Interviewer: What surface does this nanobody cover on its target, a 4a-hydroxytetrahydrobiopterin dehydratase from Pseudomonadota?

The target sequence is: MSFDMSDELQGWERRDKPPTLYRRFSFERYAQTRAFLDALSVLCDEFKRHPQNISFGTTYVNVTLEPADDKVFASQDETFAARISALAEQGK

The starting binder is: QVQLVETGGGSVQAGDSLTLSCAASERISSFKVLGWYRQVPGKEREPVAALFSILGMKNYADSVEGRFTISRDNAKNTMYLRMSSLKPEDTAVYYCAAGLEDSFDLVYDYWGQGTQVTVSS

The predicted pose of the binder on its target:
Amino acid sequence: MSFDMSDELQGWERRDKPPTLYRRFSFERYAQTRAFLDALSVLCDEFKRHPQNISFGTTYVNVTLEPADDKVFASQDETFAARISALAEQGK
Amino acid sequence: QVQLVETGGGSVQAGDSLTLSCAASERISSFKVLGWYRQVPGKEREPVAALFSILGMKNYADSVEGRFTISRDNAKNTMYLRMSSLKPEDTAVYYCAAGLEDSFDLVYDYWGQGTQVTVSS
């Protein structure tokens, strides 16, 4: 029986003021970075949710999430973060 | 015709902060992409930051990432570039720009006239 939310959140940084999850995704080339951004846009449409901040350069994307309900992170937030991480693995 | 006017430039020391403003003659929410470019004399104008209407995505040049922040205030019809931890190599004329289409190729339809930022070591 798995309880390990830290595996799904591997690579994400928690901060408390305000409560956020942050992750920087790195890529070798712009084409991979762009593919991730396109996939992220589709995922956000499917979830009807988007990160509070998305910033990018040629080989990176920084993503910041706040809790959906303005309180504390819950399983739906962790699921969203994990889906974003999975997009980065698919682009490899 | 859309007019963009930059303000907030000046001379500062390395490590200082500056905030540039860009006021638009039309509603800033009408644009799909907002951006800042800079130009050093004798060099081509280079992108610094962009803000896309799609998901509020922000793009930064690698050289300014983590130090510069682009933003907008629709009520004031103004976009901003907050520059922190300034370096002498940030010395340039800074231009704001606005585009009617979201394009990650950074294609802009309107440009400001520029404001000088000088960073001394």

Designer: It covers a sheet edge and the neighbouring helix. Binder CDR2 pairs with the backbone of target I54 and F56, CDR3 lies against target R34 and L37, and framework E65 forms a salt bridge with target R24. Numbering is sequential along each chain, without an antibody scheme. All structures and binding effects here are predicted, not measured.

Interviewer: Each design is compared with its parent, the best so far. What do binder substitutions V33Q and F104L do?

Designer: V33, in CDR1, has no stable target contact, while F104, in CDR3, rests on target R34 and L37. The modelled interface improves, and both are kept. Q33 also lacks a stable contact, L104 retains R34, and binder D105 gains a salt bridge to that arginine. The smaller leucine may make room for the bridge, but neither substitution can be credited alone.

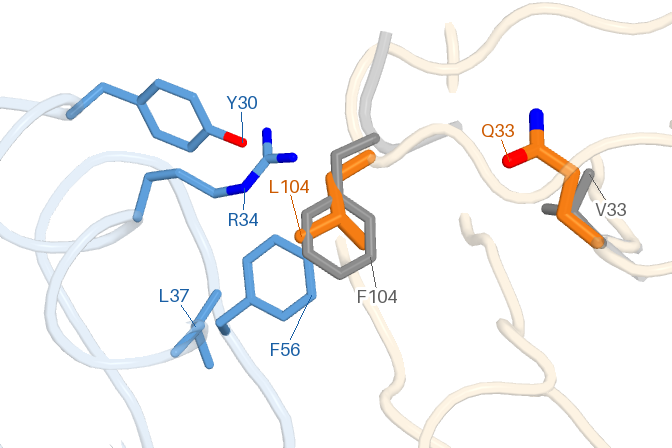
F104L and V33Q with target Y30, R34, L37 and F56; old side chains are gray, new ones orange and target residues blue. The close-ups each come from a single predicted structure, whose polar contacts are dashed; a bond that most other predictions lack is treated as absent in the text.

Interviewer: What about L55A, in CDR2?

Designer: L55 nestles against target S41, C44, H50 and I54. The modelled interface deteriorates sharply. No reliable pose emerges, suggesting that this parent depends on the leucine's nonpolar bulk to seat the loop.

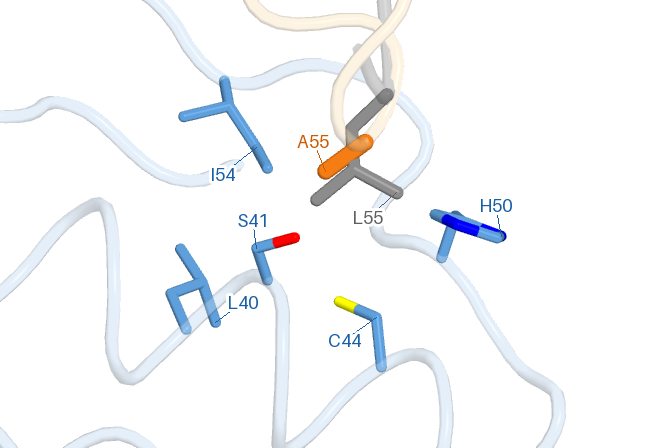
L55A with target L40, S41, C44, H50 and I54.

Interviewer: And I54N with G56F, in the same loop?

Designer: Binder I54 only grazes target S41, and G56 grazes target I54. Here the modelled interface improves, giving a new parent. N54 has no lasting target contact, while the new phenylalanine lies against target H50. Added packing and a more polar position 54 could both contribute.

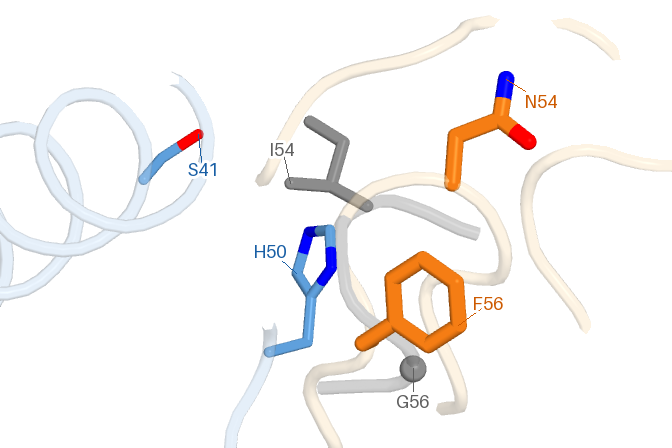
G56F and I54N with target S41 and H50.

Interviewer: How do L55I and N59Q fare?

Designer: L55 now just brushes target S41 and H50. N59, in CDR2, packs against target F56 and hydrogen-bonds to its backbone. The modelled interface deteriorates greatly. I55 brushes target H50 and I54, and Q59 keeps the packing but loses the bond, although binder Y60 and D62 gain hydrogen bonds to target Y60 and T58. Glutamine may be too long, but the branched isoleucine could also be responsible.

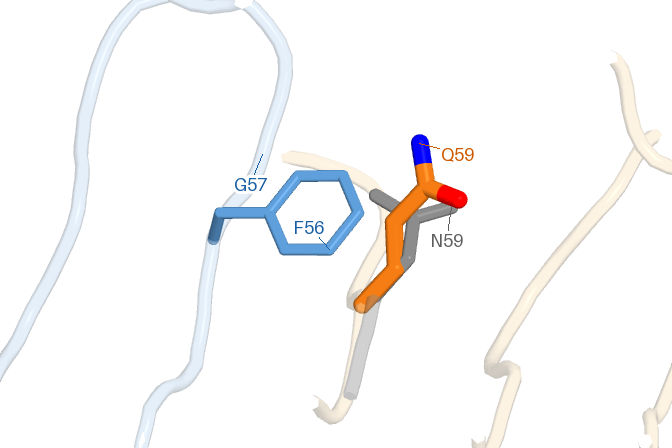
N59Q with target F56 and G57.

Interviewer: What happens with F56H and L104V?

Designer: Binder F56 contacts target H50, and in this parent L104 reaches target R34, L37 and F56. There is a large deterioration in the modelled interface, with no dependable pose. Shrinking two hydrophobic contacts may loosen both loops, though their shares are unknown.

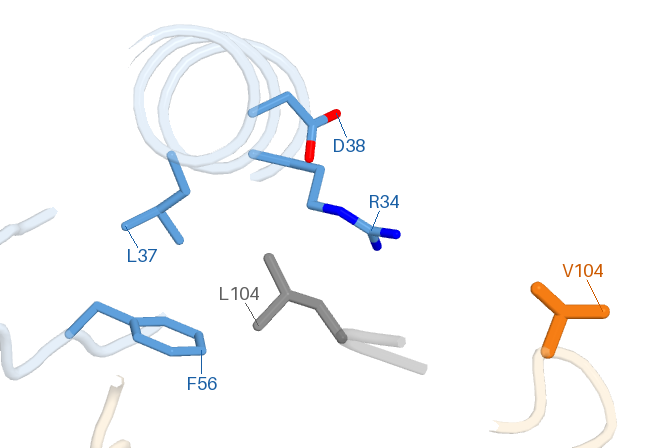
L104V, laid onto the parent's pose, with target R34, L37, D38 and F56.

Interviewer: And F56Y with K58V?

Designer: Binder F56 meets target H50, while K58, in CDR2, lies over target S55 and pairs with the backbone of target I54 and F56. The modelled interface is essentially unchanged, so the parent stays. Y56 and V58 preserve these contacts, probably because tyrosine keeps the ring and valine suits a strand held by its backbone.

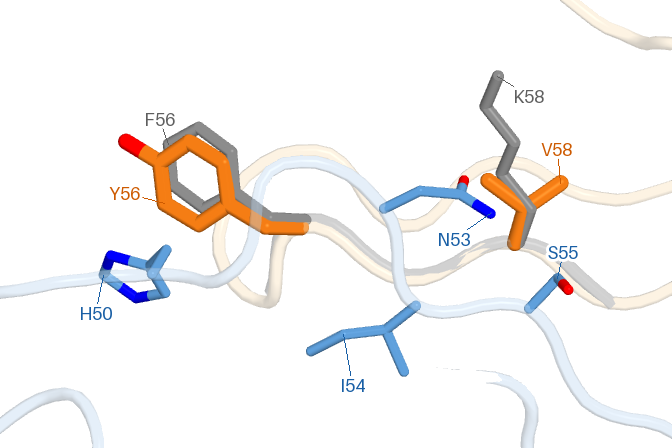
K58V and F56Y with target H50, N53, I54 and S55.

Interviewer: What does N54I, restoring the starting residue, do?

Designer: N54 has no persistent target contact. The modelled interface deteriorates steeply. The isoleucine grazes target S41 and binder L55 gains target L40, but binder D105 loses its bridge to target R34. Asparagine therefore seems to matter indirectly, perhaps through loop shape.

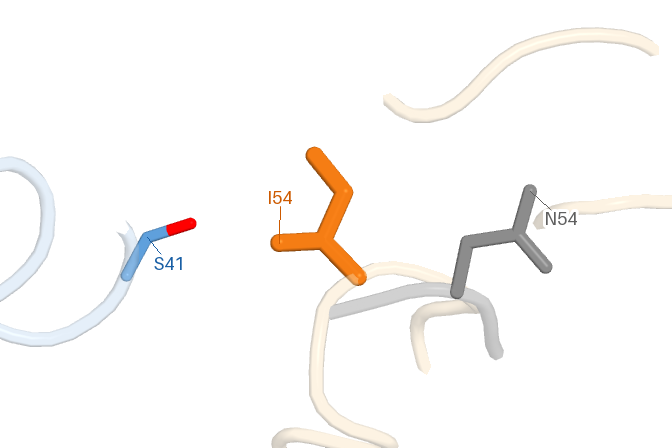
N54I with target S41.

Interviewer: How about N59W with L104E?

Designer: N59 bonds to the backbone of target F56, and L104 covers target R34, L37 and F56. The modelled interface deteriorates severely. W59 lies against target F56 and G57 without the hydrogen bond, E104 holds no stable contact, and the binder's D105 bridge disappears. A charge probably suits that nonpolar patch poorly, but either substitution could do the damage.

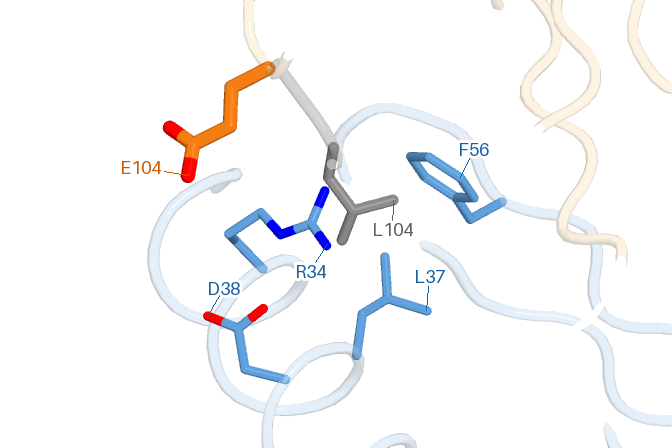
L104E with target R34, L37, D38 and F56.

Interviewer: And F56N with D105G?

Designer: Binder F56 rests on target H50, and D105, in CDR3, pairs with target R34. This design's modelled interface deteriorates greatly. N56 only skims target I54, and G105 has no steady partner. Losing the ring, the charge or both is the likely cause.

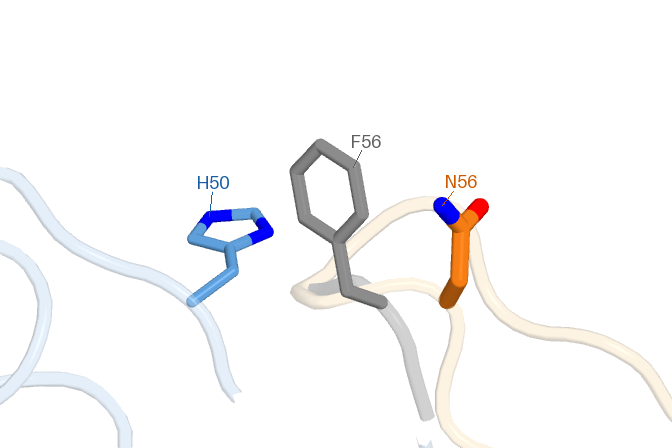
F56N with target H50.

Interviewer: What does L55A do in the current parent?

Designer: Here L55 makes only glancing contact with target S41 and H50. The modelled interface improves, and A55 is carried forward. Alanine has no stable contact, but binder F56 gains packing and a backbone hydrogen bond with target I54, and binder Y60 gains a backbone hydrogen bond to target Y60. Binder M57 leaves target L37, and binder K58 and Y60 leave target S55.

With N54 and F56 in the binder, trimming the leucine may let the strands pair more fully. The same substitution was very costly when the leucine was well packed, so its effect depends on its neighbours.

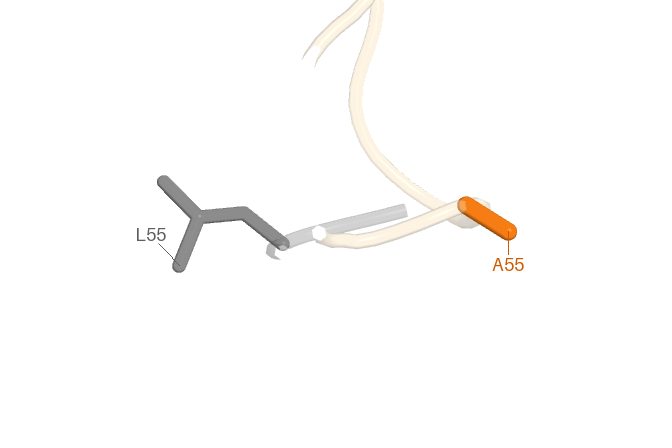
L55A, with the old binder laid onto the new pose and no target residue close enough to draw.

Interviewer: What comes of F56W with K58G?

Designer: Binder F56 now touches target H50 and I54, and both positions pair with the target's backbone. The modelled interface deteriorates sharply, leaving no convincing pose. Tryptophan may be too bulky, or glycine too flexible for the strand.

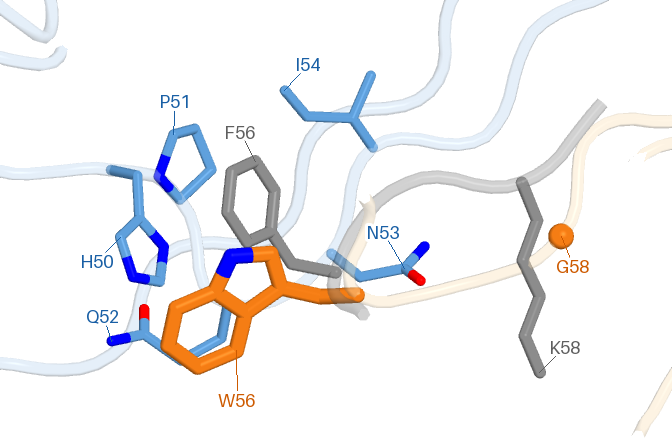
F56W and K58G, laid onto the parent's pose, with target H50, P51, Q52, N53 and I54.

Interviewer: And F56L alone?

Designer: The ring it replaces sits against target H50 and I54. The modelled interface deteriorates. L56 keeps the backbone bond and touches target H50 and Q52, but no longer packs against target I54. Binder N54 gains a hydrogen bond to H50, while L104 loses target L37. A flat ring apparently fits this site better than a branched chain.

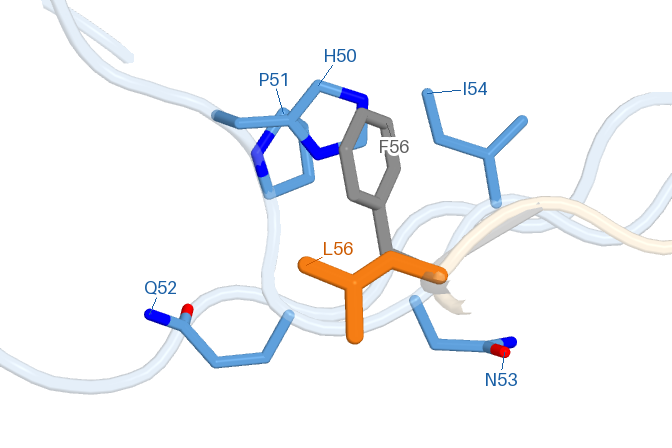
F56L with target H50, P51, Q52, N53 and I54.

Interviewer: How does N59I turn out?

Designer: N59 both touches target F56 and bonds to its backbone. The modelled interface deteriorates greatly, and the binder cannot be placed reliably. Isoleucine is similar in size but has no amide, which points to the hydrogen bond as important.

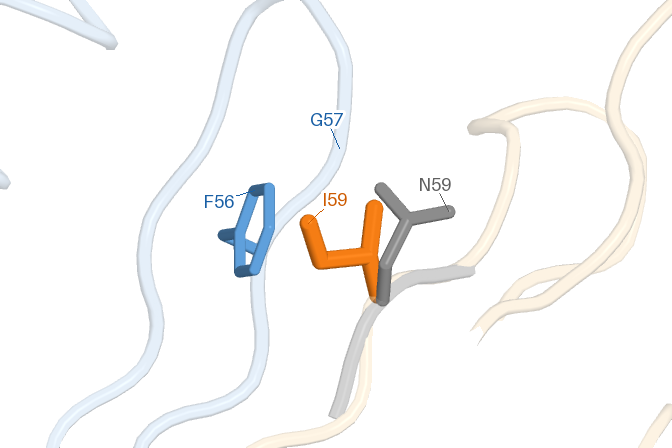
N59I, laid onto the parent's pose, with target F56 and G57.

Interviewer: And N59P?

Designer: This replaces the same asparagine beside target F56. Again the modelled interface deteriorates severely, without a trustworthy pose. Proline lacks both the side-chain amide and a backbone NH, and may distort the paired strand.

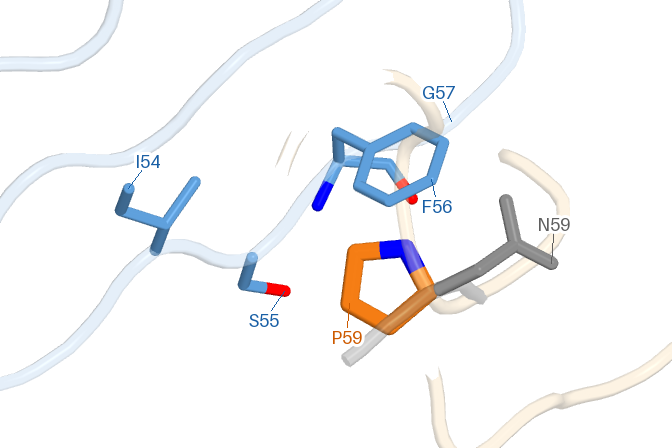
N59P, laid onto the parent's pose, with target I54, S55, F56 and G57.

Interviewer: What about D105G by itself?

Designer: D105 forms the salt bridge with target R34. A large deterioration of the modelled interface follows. Glycine makes no lasting contact, and binder D62 loses its packing against target T58. The charge pair probably anchors CDR3, though added flexibility could also matter.

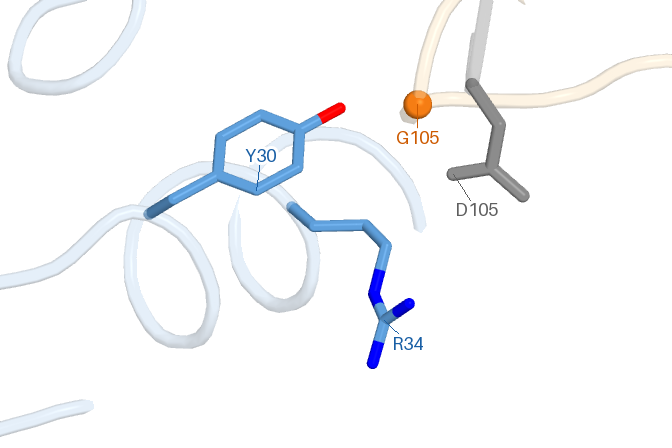
D105G with target Y30 and R34.

Interviewer: What does M57A do?

Designer: M57, in CDR2, lies across target I54 and F56. The modelled interface deteriorates steeply, and no reliable pose is found. Alanine is presumably too short to cover those hydrophobic side chains.

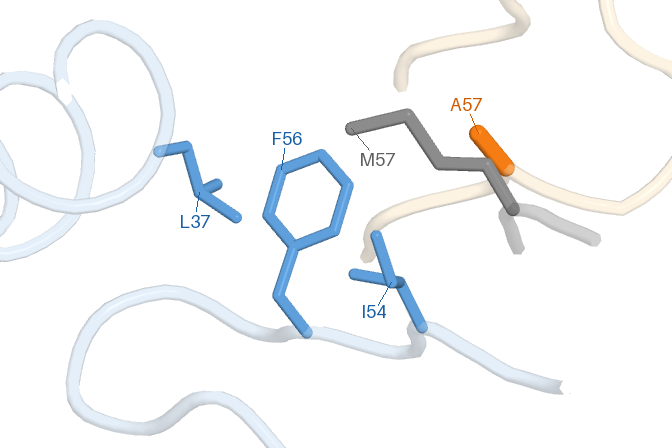
M57A with target L37, I54 and F56.

Interviewer: And Q33A, back in CDR1?

Designer: Q33 has no stable target contact. The modelled interface deteriorates greatly. A33 has none either. Binder K58 gains a hydrogen bond to target N53, binder Y60 gains packing against target S55, and binder D62 loses its bond to the backbone of target T59. These shifts do not explain so large an effect.

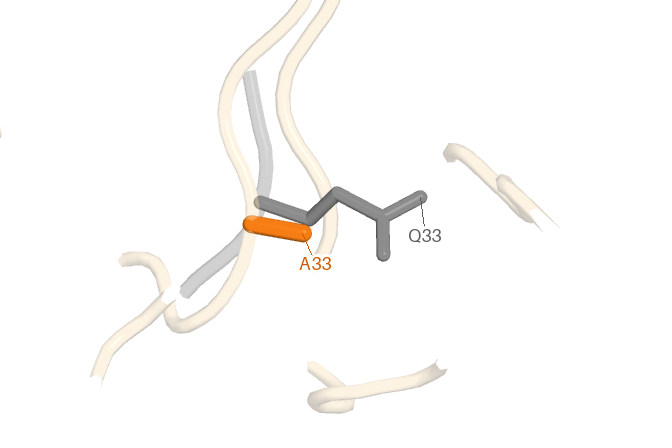
Q33A, with no target residue close enough to draw.

Interviewer: How does D105E fare?

Designer: The aspartate's partner is target R34. With glutamate, the modelled interface deteriorates. The salt bridge survives, so charge alone seems insufficient; the longer chain may hold it in a less favorable geometry.

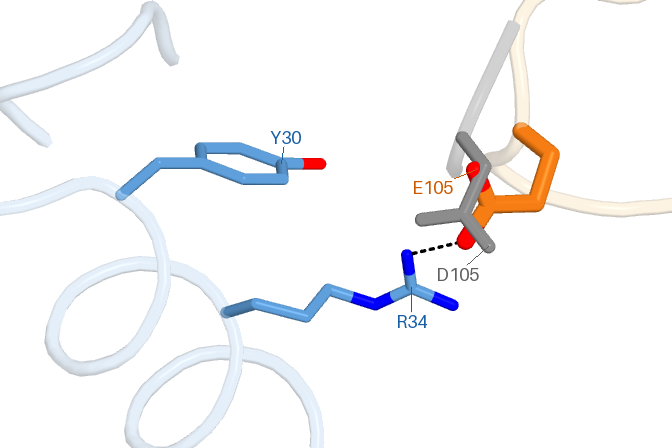
D105E with target Y30 and R34.

Interviewer: And F56P with D105S?

Designer: Binder F56 packs against target H50 and I54 and bonds to the latter's backbone, while D105 pairs with target R34. The modelled interface deteriorates sharply, with no credible pose. Proline removes the aromatic ring and backbone NH, serine removes the charge, and either might suffice.

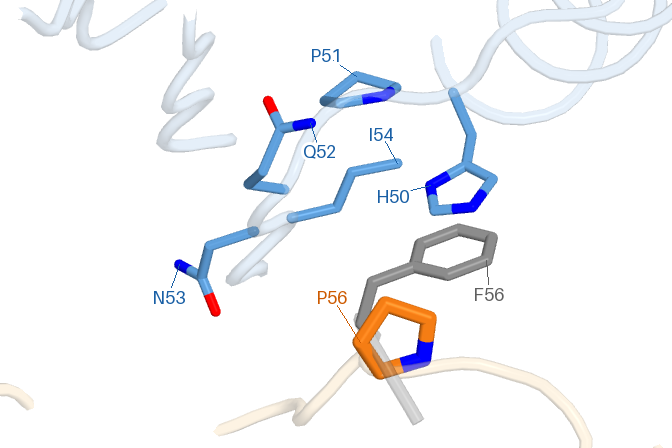
F56P, laid onto the parent's pose, with target H50, P51, Q52, N53 and I54.

Interviewer: Which design is best overall?

Designer: The one carrying V33Q, I54N, L55A, G56F and F104L. Its modelled interface improves greatly on the start and is predicted with confidence.

Its sequence is: QVQLVETGGGSVQAGDSLTLSCAASERISSFKQLGWYRQVPGKEREPVAALFSNAFMKNYADSVEGRFTISRDNAKNTMYLRMSSLKPEDTAVYYCAAGLEDSLDLVYDYWGQGTQVTVSS

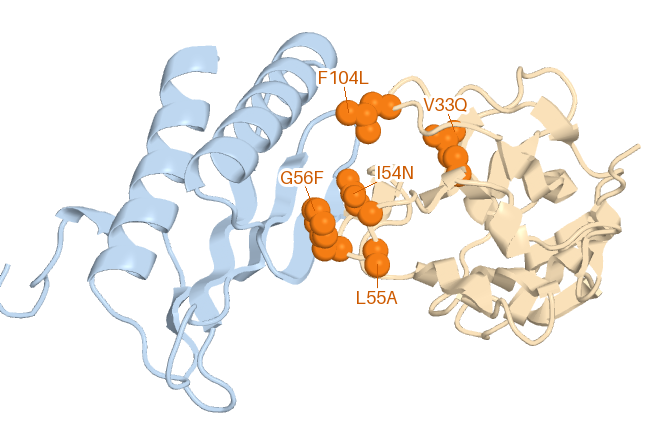
The final complex, with the target pale blue, the binder pale orange and side chains that differ from the start as orange spheres.

Interviewer: What does this target want from a binder?

Designer: The predictions favor a strand, binder positions 56 to 60, paired with the backbone of target I54 and F56. They favor phenylalanine at 56 against target H50, with tyrosine a possible alternative, a long hydrophobic methionine at 57, and asparagine at 59 for its hydrogen bond. Position 58 seems to work through its backbone, accepting valine alongside F56Y.

In CDR3 they favor leucine at 104, over target R34, L37 and F56, and a short acidic aspartate at 105 facing R34. Binder F52 adds packing against target F56, and framework D62 and E65 add polar contacts with target T58, T59, R24 and N62, though no substitution tests these three.

They also favor keeping binder Q33 and N54 despite their lack of steady contacts, and alanine at 55 only once N54 and F56 are present. They argue against proline or glycine in the paired strand, replacing N59, shortening M57, and removing or lengthening the acidic side chain at 105.